User: The target is a MarR family winged helix-turn-helix transcriptional regulator from Alphaproteobacteria: MAPAGLSVSQFSILSLLQAYQSLKITSLAEMLSMERTTLVRALKPLQAAGWIVAGRADSGRAFDVTLSPSGDAKVAEAIPLWKSAQDAFEREVGQDRAVRIRDEILELNLGG

The starting binder is an antibody Fv: VH: QVKLVESGGGVVQPGRSLRLSCEASGFDIEDYHMHWVRQAPGKGLEWVAVIDFLGDDKYYADSVKGRFTISRDNSKNTVFMQMDSLRAEDTAVYYCHRTDPVTDYEETYWGQGTLVTVSS VL: DIQMTQSPSTLSASVGDRVTITCRASQSVEKDLAWYQQKAGKAPKLLIYKASSLQSGVPSRFSGSGSETDFTLTISSLQPDDVATYYCQQYQYYPLTFGQGTKVEIK

Predicted structure:
């Protein structure tokens, strides 16, 4: 299930870009422990939706990716929906089990 | 098995145009940043242009801005550079190369170069 | 535009010598700095990326250091195969820019 119409990878990418303002693609891959092919595939739809753009015009930074204004709005919309979905999942399976499931998913991404 | 082959160089008079091609094999250019770098005879390296893998984002050195246009055709796995209003100072060997958008410069490959000579 | 200044322009040393080439950026490029080797008639070959990370297949006698504006390429023991011109390149800001190059020769 994809709260706000975002996959886990997409939500994670957009959330990092909101937190850090802009990031190099290499930094995104490192922070998310994401394989190259997976990251490239996740970024192209985000750019096509207009949520991310190359760099900021005033920075001139090479190879940076930033949130567009609509991307910023999408993250603001998505955060409470993702929190609600997480809370509902924890009520259904219990917090200890939900944490173990999340950690196992993160380990797969980190093991990359 | 990764290979880049530049072509389209030659001798032309000032004010004329040339179109360079860079044909790639062993990888899909749509997944990489593709660059042109040039080197005038006996001189150092000068970065010229890039086309970014995300979309149609293109960046140019000030020395060629407005005269050169980088492009690509993913179906032919080929990068192009249209060079208009050529000047003597554009005389150089032109290399294409790729950089990986995720690993940055860690995995970069270069072609053999193609010579452009602009003289009267 | 970020100007990259290499020194020396030409360097002559004996086999086995420690060789040091410097590169200074006109403003901070953090660690977004690469070093290339170019032999006559050939395309450049990447040696170092991220200021200090050695590219796969490059001999361990090559090393890079520095950050922000001041960077160094070191060859711990010069070999005949190292006769080449060396370039630094910053890749943090467009336009990407190279140093003028350092030609390394053997006495």
């Amino acid at each position: 299930m994809a709260p706000a119409g975002l996959s886990v990878s997409q939500f994670s990418i957009l959330s990092l870009l909101q937190a850090y303002q802009s990031l190099k693609i290499t930094s995104l891959a490192e922070m998310l422990s994401m394989e190259r092919t997976t990251l490239v595939r996740a970024l192209k739809p985000l750019q096509a939706a207009g949520w991310i753009v190359a760099g900021r015009a005033d920075s001139g930074r090479a190879f940076d990716v930033t949130l567009s204004p609509s991307g910023d709005a999408k993250v603001a919309e998505a955060i409470p929906l993702w929190k609600s979905a997480q809370d509902a999942f924890e009520r259904e399976v219990g917090q200890d089990r939900a944490v173990r499931i999340r950690d196992e998913i993160l380990e797969l991404n980190l093991g990359g | 098995q990764v290979k880049l082959v530049e072509s389209g160089g030659g001798v032309v008079q000032p004010g004329r145009s040339l179109r360079l091609s860079c044909e790639a094999s062993g990888f899909d250019i749509e997944d990489y940043h593709m660059h042109w770098v040039r080197q005038a005879p006996g001189k150092g390296l000068e970065w010229v242009a890039v086309i970014d893998f995300l979309g149609d984002d293109k960046y140019y050195a000030d020395s060629v801005k407005g005269r050169f246009t980088i492009s690509r055709d993913n179906s032919k796995n080929t990068v192009f550079m249209q060079m208009d209003s050529l000047r003597a100072e554009d005389t150089a060997v032109y290399y294409c190369h790729r950089t990986d958008p995720v690993t940055d410069y860690e995995e970069t490959y270069w072609g053999q170069g193609t010579l452009v000579t602009v003289s009267s | 535009d970020i100007q990259m200044t290499q020194s020396p322009s030409t360097l002559s040393a004996s086999v086995g010598d420690r060789v040091t080439i410097t590169c200074r950026a006109s403003q901070s490029v953090e660690k977004d700095l690469a070093w290339y080797q170019q032999k006559a008639g050939k395309a450049p070959k990447l040696l170092i990326y991220k200021a200090s990370s050695l590219q796969s297949g490059v001999p361990s006698r090559f090393s890079g250091s520095g950050s922000e504006t001041d960077f160094t390429l070191t060859i711990s023991s010069l070999q005949p195969d190292d006769v080449a011109t060396y370039y630094c390149q910053q890749y943090q800001y467009y336009p990407l820019t190279f140093g003028q190059g350092t030609k390394v020769e053997i006495k």

Where do they meet?

Expert: All structures and binding outcomes here are computed predictions, not assay measurements. Binder residues carry H: or L: for the heavy or light chain, target residues have no prefix, and numbering runs sequentially along each chain.

The heavy loops cover a helical surface bearing Ile25, Arg36, Val40 and Lys44. CDR-L3 follows the target loop from Gly60 to Phe63, and both chains touch Phe63. Each mutant is built on the best design so far, the parent, and replaces it only if predicted to bind better.

User: Does arginine in place of L:Tyr93 make the association less stable?

Expert: No, predicted stability is about the same. Arginine keeps this CDR-L3 position against Gly60 and Arg61 and adds a hydrogen bond to the Ser59 backbone, with no evident benefit.

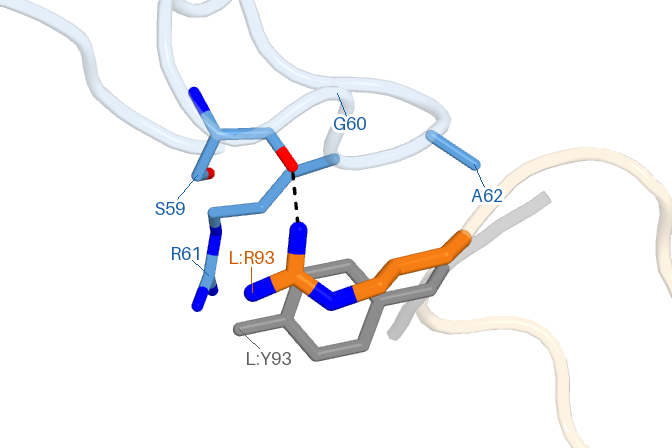
Arginine (orange) in place of L:Tyr93 (gray), with target residues Ser59 to Ala62 in blue. Throughout, dashed lines are the polar contacts of just the one model drawn; only those that persist from model to model count as bonds in the text.

User: Assume leucine replaces H:Val102. Is binding predicted to drop?

Expert: Yes, it is predicted to drop sharply. This CDR-H3 valine rests against Ile25 and Arg36. The longer leucine may not fit there, but the mutant cannot be placed reliably on the target, so the cause is uncertain.

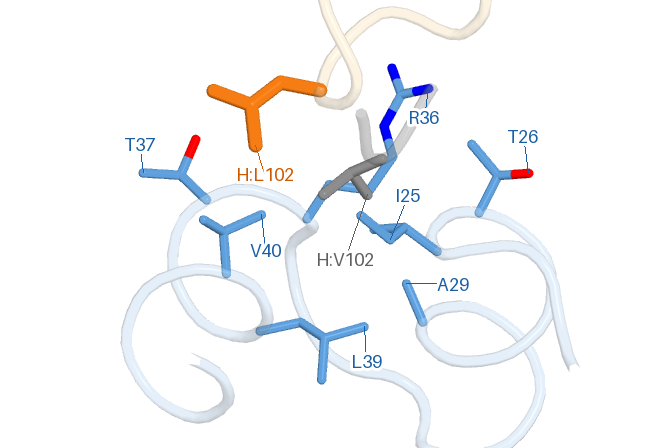
Leucine in place of H:Val102, with Ile25, Arg36 and Leu39.

User: Does tyrosine in place of H:His33 make a better binder?

Expert: Yes, in the predictions it does, and this mutant becomes the parent. Both CDR-H1 side chains meet Phe63, while H:Pro101 now reaches Ile25 and L:Tyr91 reaches Phe63. The larger ring plausibly fills this hydrophobic patch better.

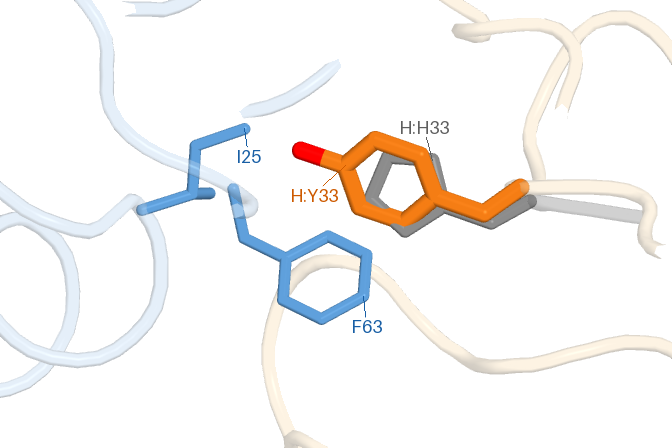
Tyrosine in place of H:His33, with Ile25 and Phe63.

User: Does valine in place of H:Asp57 leave affinity intact?

Expert: Predicted affinity actually increases, so valine is carried forward. The contacts don't explain why: this CDR-H2 residue goes from resting on Ala54 to grazing it, and H:Tyr32 loses a hydrogen bond to Arg36. Removing a charge beside a nonpolar residue may help.

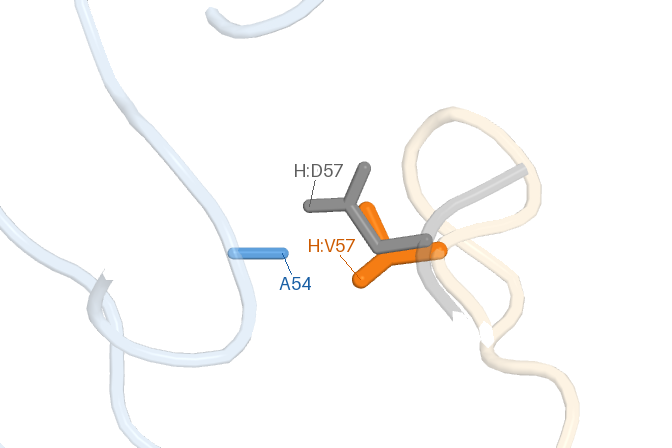
Valine in place of H:Asp57, with Ala54.

User: Would valine in place of L:Tyr94 be worth keeping?

Expert: No, modelled binding declines. Valine preserves the backbone hydrogen bond with Gly60 and the contact with Ala62, but H:Tyr33 and H:Phe53 both lose touch with Ile25. The tyrosine may help seat the wider interface.

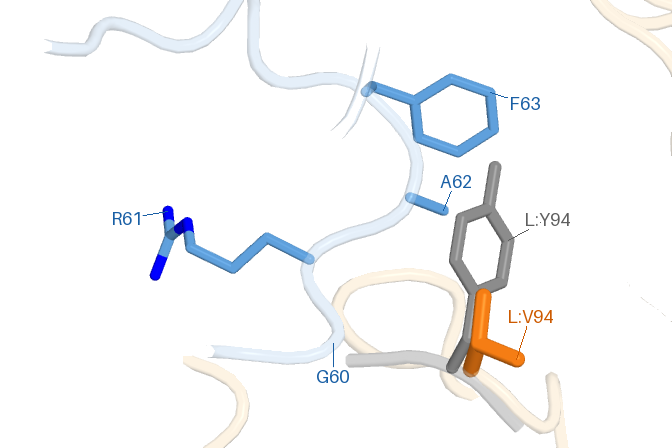
Valine in place of L:Tyr94, with Gly60 to Phe63.

User: Do leucine in place of H:Val57 and valine in place of H:Pro101 together destabilize the association?

Expert: No, it is predicted to become more stable, and both enter the parent. H:Leu57 sits against Ala54, which valine only grazed. H:Val101 keeps Phe63 and trades a backbone hydrogen bond with Thr26 for contact with Ile25. Elsewhere, H:Phe53 reaches Lys44 and H:Asp56 hydrogen-bonds to Gln47, while H:Glu30 loses its backbone bond to Lys44. Fuller nonpolar packing is a plausible cause, though neither substitution can be credited alone.

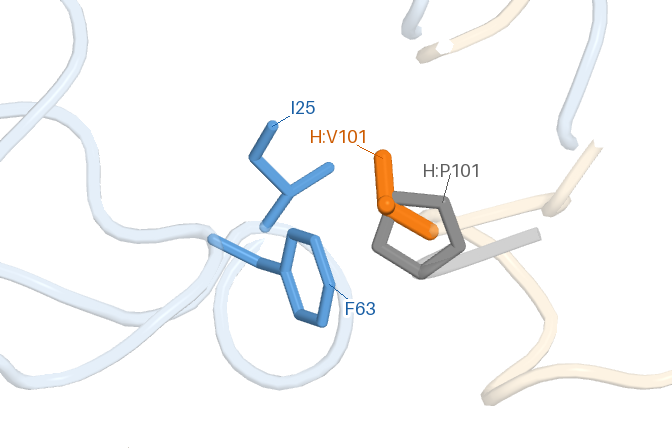
Valine in place of H:Pro101, with Ile25 and Phe63.

User: Suppose serine replaces H:Glu30. Is binding expected to fall?

Expert: No, it is expected to stay level. The salt bridge to Lys44 becomes a hydrogen bond, and L:Lys50 loses its salt bridge to the target's Glu30. Neither charge pair seems essential.

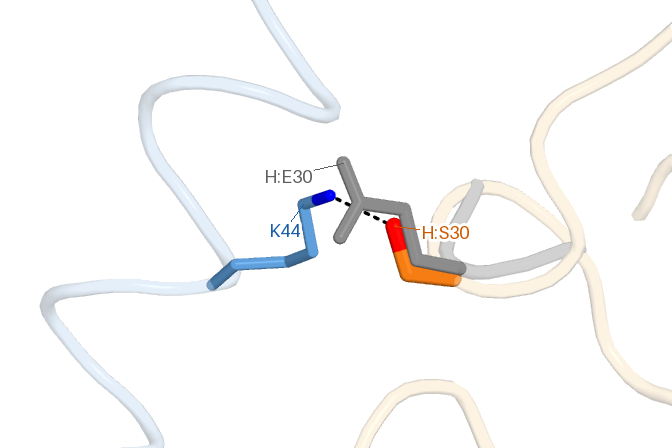
Serine in place of H:Glu30, with Lys44.

User: Do leucine in place of H:Val101 and isoleucine in place of L:Tyr94 improve the binder?

Expert: No, they make a worse one, by prediction. H:Leu101 loses valine's hold on Ile25 and Phe63. L:Ile94 keeps Ala62 and Phe63 and reaches Ala57, but gives up the Gly60 backbone bond. The binder shifts, gaining polar contacts such as a salt bridge from H:Asp28 to Arg41, while H:Tyr33 leaves Ile25 and H:His35 leaves Phe63. The lost packing probably outweighs the gains, and either substitution could be responsible.

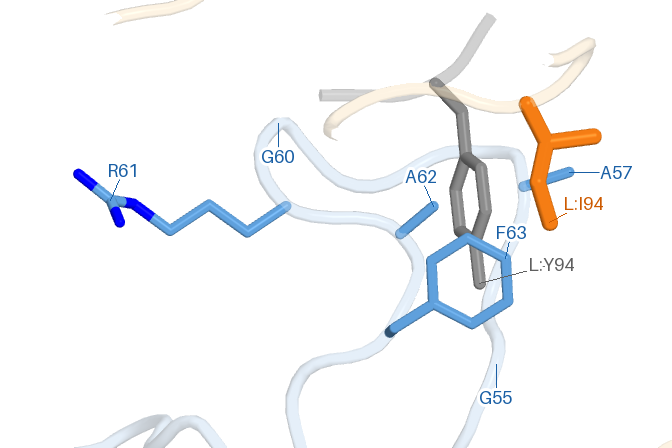
Isoleucine in place of L:Tyr94, with Ala57, Gly60, Ala62 and Phe63.

User: Is affinity preserved with arginine in place of L:Tyr91?

Expert: Yes, computed affinity is intact. Tyrosine lies against Phe63, whereas arginine only brushes it, Lys24 and Ala62. Several other contacts go, including H:Tyr105 with Phe63, but L:Leu96 now meets that ring and may compensate.

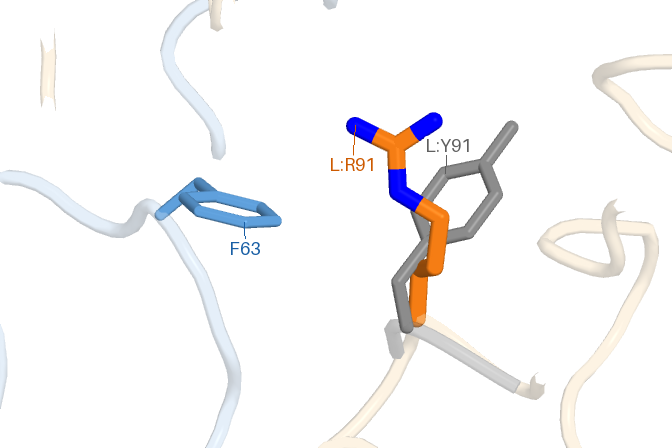
Arginine in place of L:Tyr91, with Phe63.

User: Is glutamate in place of L:Gln92 worth adopting?

Expert: Not especially; predicted binding barely changes. Glutamate retains the backbone bond with Ala62, touches Arg61 and forms a salt bridge with Lys24. The cost of stripping water from the charges may cancel the gain.

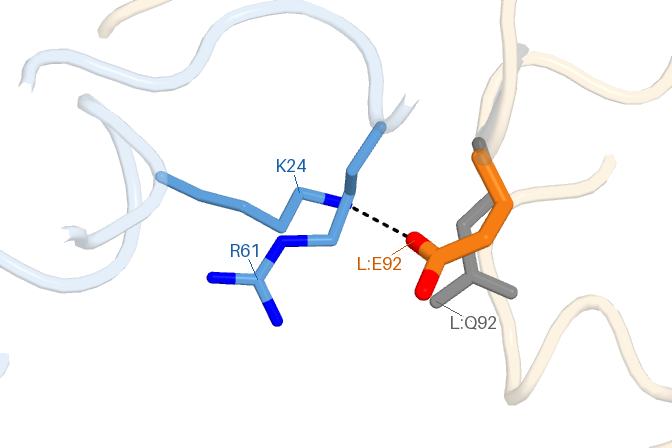
Glutamate in place of L:Gln92, with Lys24 and Arg61.

User: Does asparagine in place of L:Tyr93 make the complex less stable?

Expert: No, modelled stability is much the same. The smaller side chain keeps Gly60 and lets go of Arg61, suggesting that the Arg61 contact contributes little.

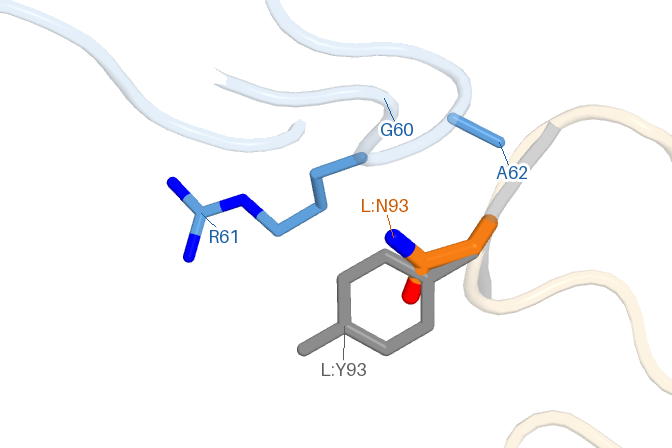
Asparagine in place of L:Tyr93, with Gly60, Arg61 and Ala62.

User: Assume glycine replaces H:Asp104. Is binding predicted to weaken?

Expert: No, it is predicted to hold steady. This CDR-H3 position nearly loses contact with Thr26, and H:Phe53 comes away from Ile25, so the aspartate side chain looks dispensable.

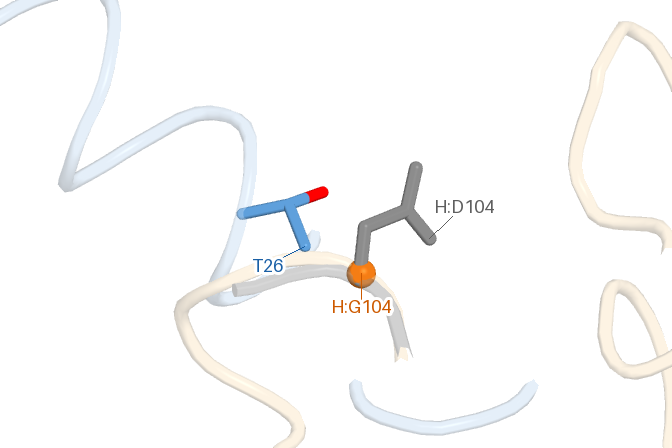
Glycine in place of H:Asp104, with Thr26.

User: Do aspartate in place of H:Glu107 and asparagine in place of L:Tyr93 make a better binder?

Expert: No, predicted binding is about the same. Neither acid at H:107 touches the target consistently, and asparagine again keeps Gly60 while dropping Arg61.

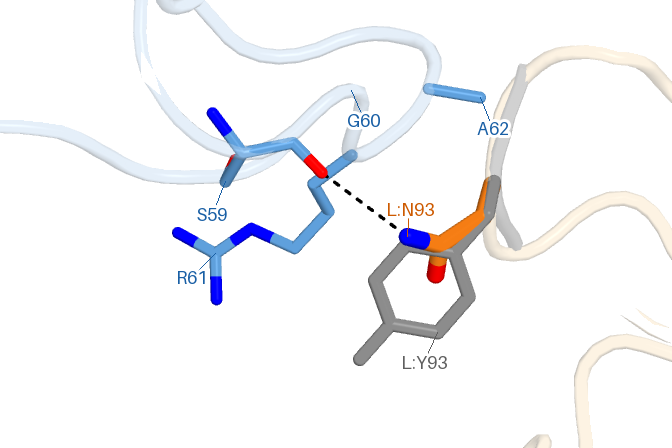
Asparagine in place of L:Tyr93, with Ser59 to Ala62.

User: Does isoleucine in place of L:Tyr91 leave affinity intact?

Expert: Yes, expected affinity holds. Isoleucine merely skims Ala62 and Phe63, H:Val102 leaves Ile25, and L:Lys50 loses its bridge to the target's Glu30. As with arginine, the tyrosine's packing against Phe63 appears optional.

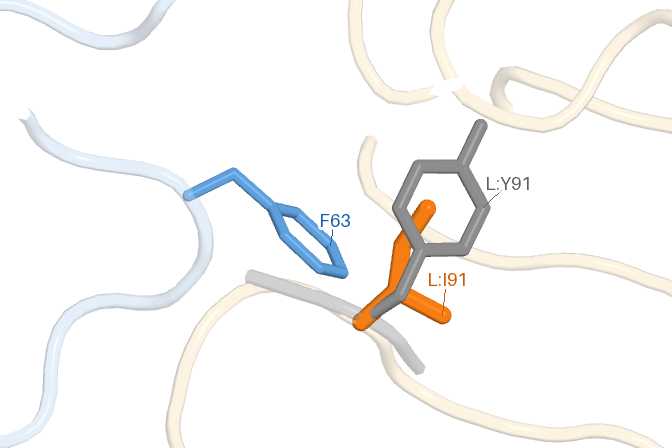
Isoleucine in place of L:Tyr91, with Phe63.

User: If tryptophan replaces L:Tyr94, is it worth keeping?

Expert: No, computed binding declines. The Gly60 backbone bond and the contacts with Ala62 and Phe63 survive, but H:His35 loses Phe63, and H:Val102 loses Ile25 and Leu39. The bulkier ring may unsettle the heavy chain's fit.

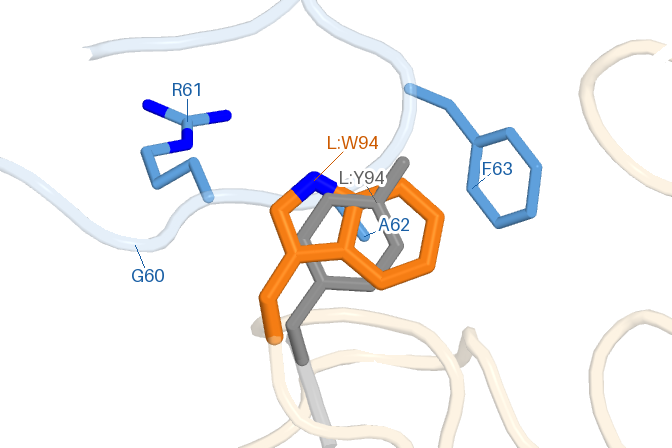
Tryptophan in place of L:Tyr94, with Gly60 to Phe63.

User: Does leucine in place of L:Tyr93 loosen the association?

Expert: No, predicted stability hardly moves. Leucine keeps Arg61 but not Gly60, and H:Val102 slips off Ile25. The position seems to accept very different side chains.

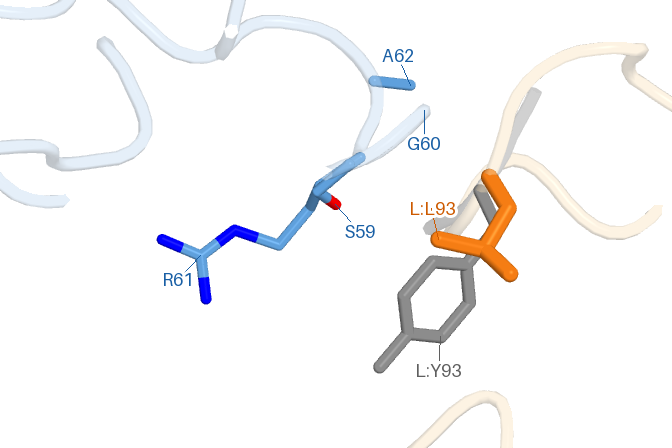
Leucine in place of L:Tyr93, with Ser59 to Ala62.

User: With threonine in place of H:Tyr32, is binding expected to drop?

Expert: Yes, a large drop is expected. Tyrosine lies against Arg36, whereas threonine makes no lasting contact. Neighbouring H:Asp31 loses its backbone bond to Arg36 and its contact with Val40, and H:Asp52 loses a hydrogen bond to Gln47. The ring probably both supports the arginine and positions CDR-H1.

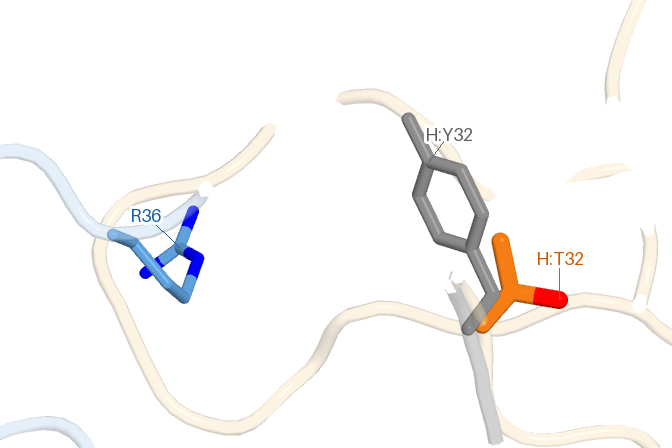
Threonine in place of H:Tyr32, with Arg36.

User: Do histidine in place of H:Tyr33 and aspartate in place of H:Glu107 improve the binder?

Expert: No, it is predicted to be far worse. Histidine keeps Phe63 but loses Ile25, and H:107 still makes no stable contact. H:His35 loses Phe63, H:Asp52 loses Gln47 and H:Phe53 loses Lys44, although H:Asp56 gains a bond to the Ala54 backbone. Histidine is the likelier cause, since tyrosine helps on its own and the aspartate is tolerated in another pairing.

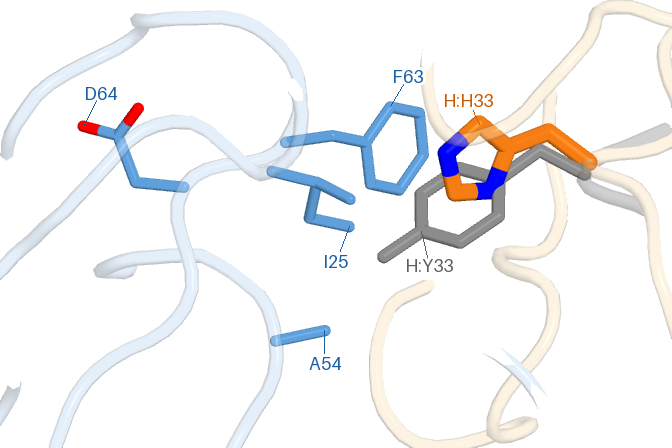
Histidine in place of H:Tyr33, with Ile25, Ala54 and Phe63.

User: Which design comes out best?

Expert: The one carrying H:Tyr33, H:Leu57 and H:Val101. It is predicted to bind far better than the start, with a confidently modelled interface. Its sequence is: VH: QVKLVESGGGVVQPGRSLRLSCEASGFDIEDYYMHWVRQAPGKGLEWVAVIDFLGDLKYYADSVKGRFTISRDNSKNTVFMQMDSLRAEDTAVYYCHRTDVVTDYEETYWGQGTLVTVSS VL: DIQMTQSPSTLSASVGDRVTITCRASQSVEKDLAWYQQKAGKAPKLLIYKASSLQSGVPSRFSGSGSETDFTLTISSLQPDDVATYYCQQYQYYPLTFGQGTKVEIK

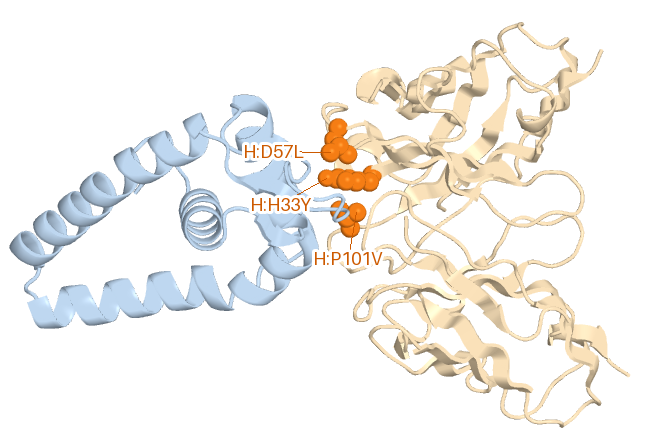
The final complex, with the target pale blue, the binder pale orange and side chains that differ from the start as orange spheres.

User: What does this target want from a binder?

Expert: The predictions favor snug hydrophobic packing around Ile25 and Phe63, with tyrosine at H:33 and compact valine at H:102. They also favor a nonpolar residue at H:57 beside Ala54, best as leucine paired with valine at H:101. Tyrosine is preferred at H:32 against Arg36, and at L:94, where its backbone bonds to Gly60.

They disfavor leucine at H:102, threonine at H:32, histidine at H:33, and either valine or tryptophan at L:94. Positions L:91 to L:93, H:30, H:104 and H:107 tolerate the substitutions tried, but extra polar contacts from L:92 and L:93 bring no predicted gain.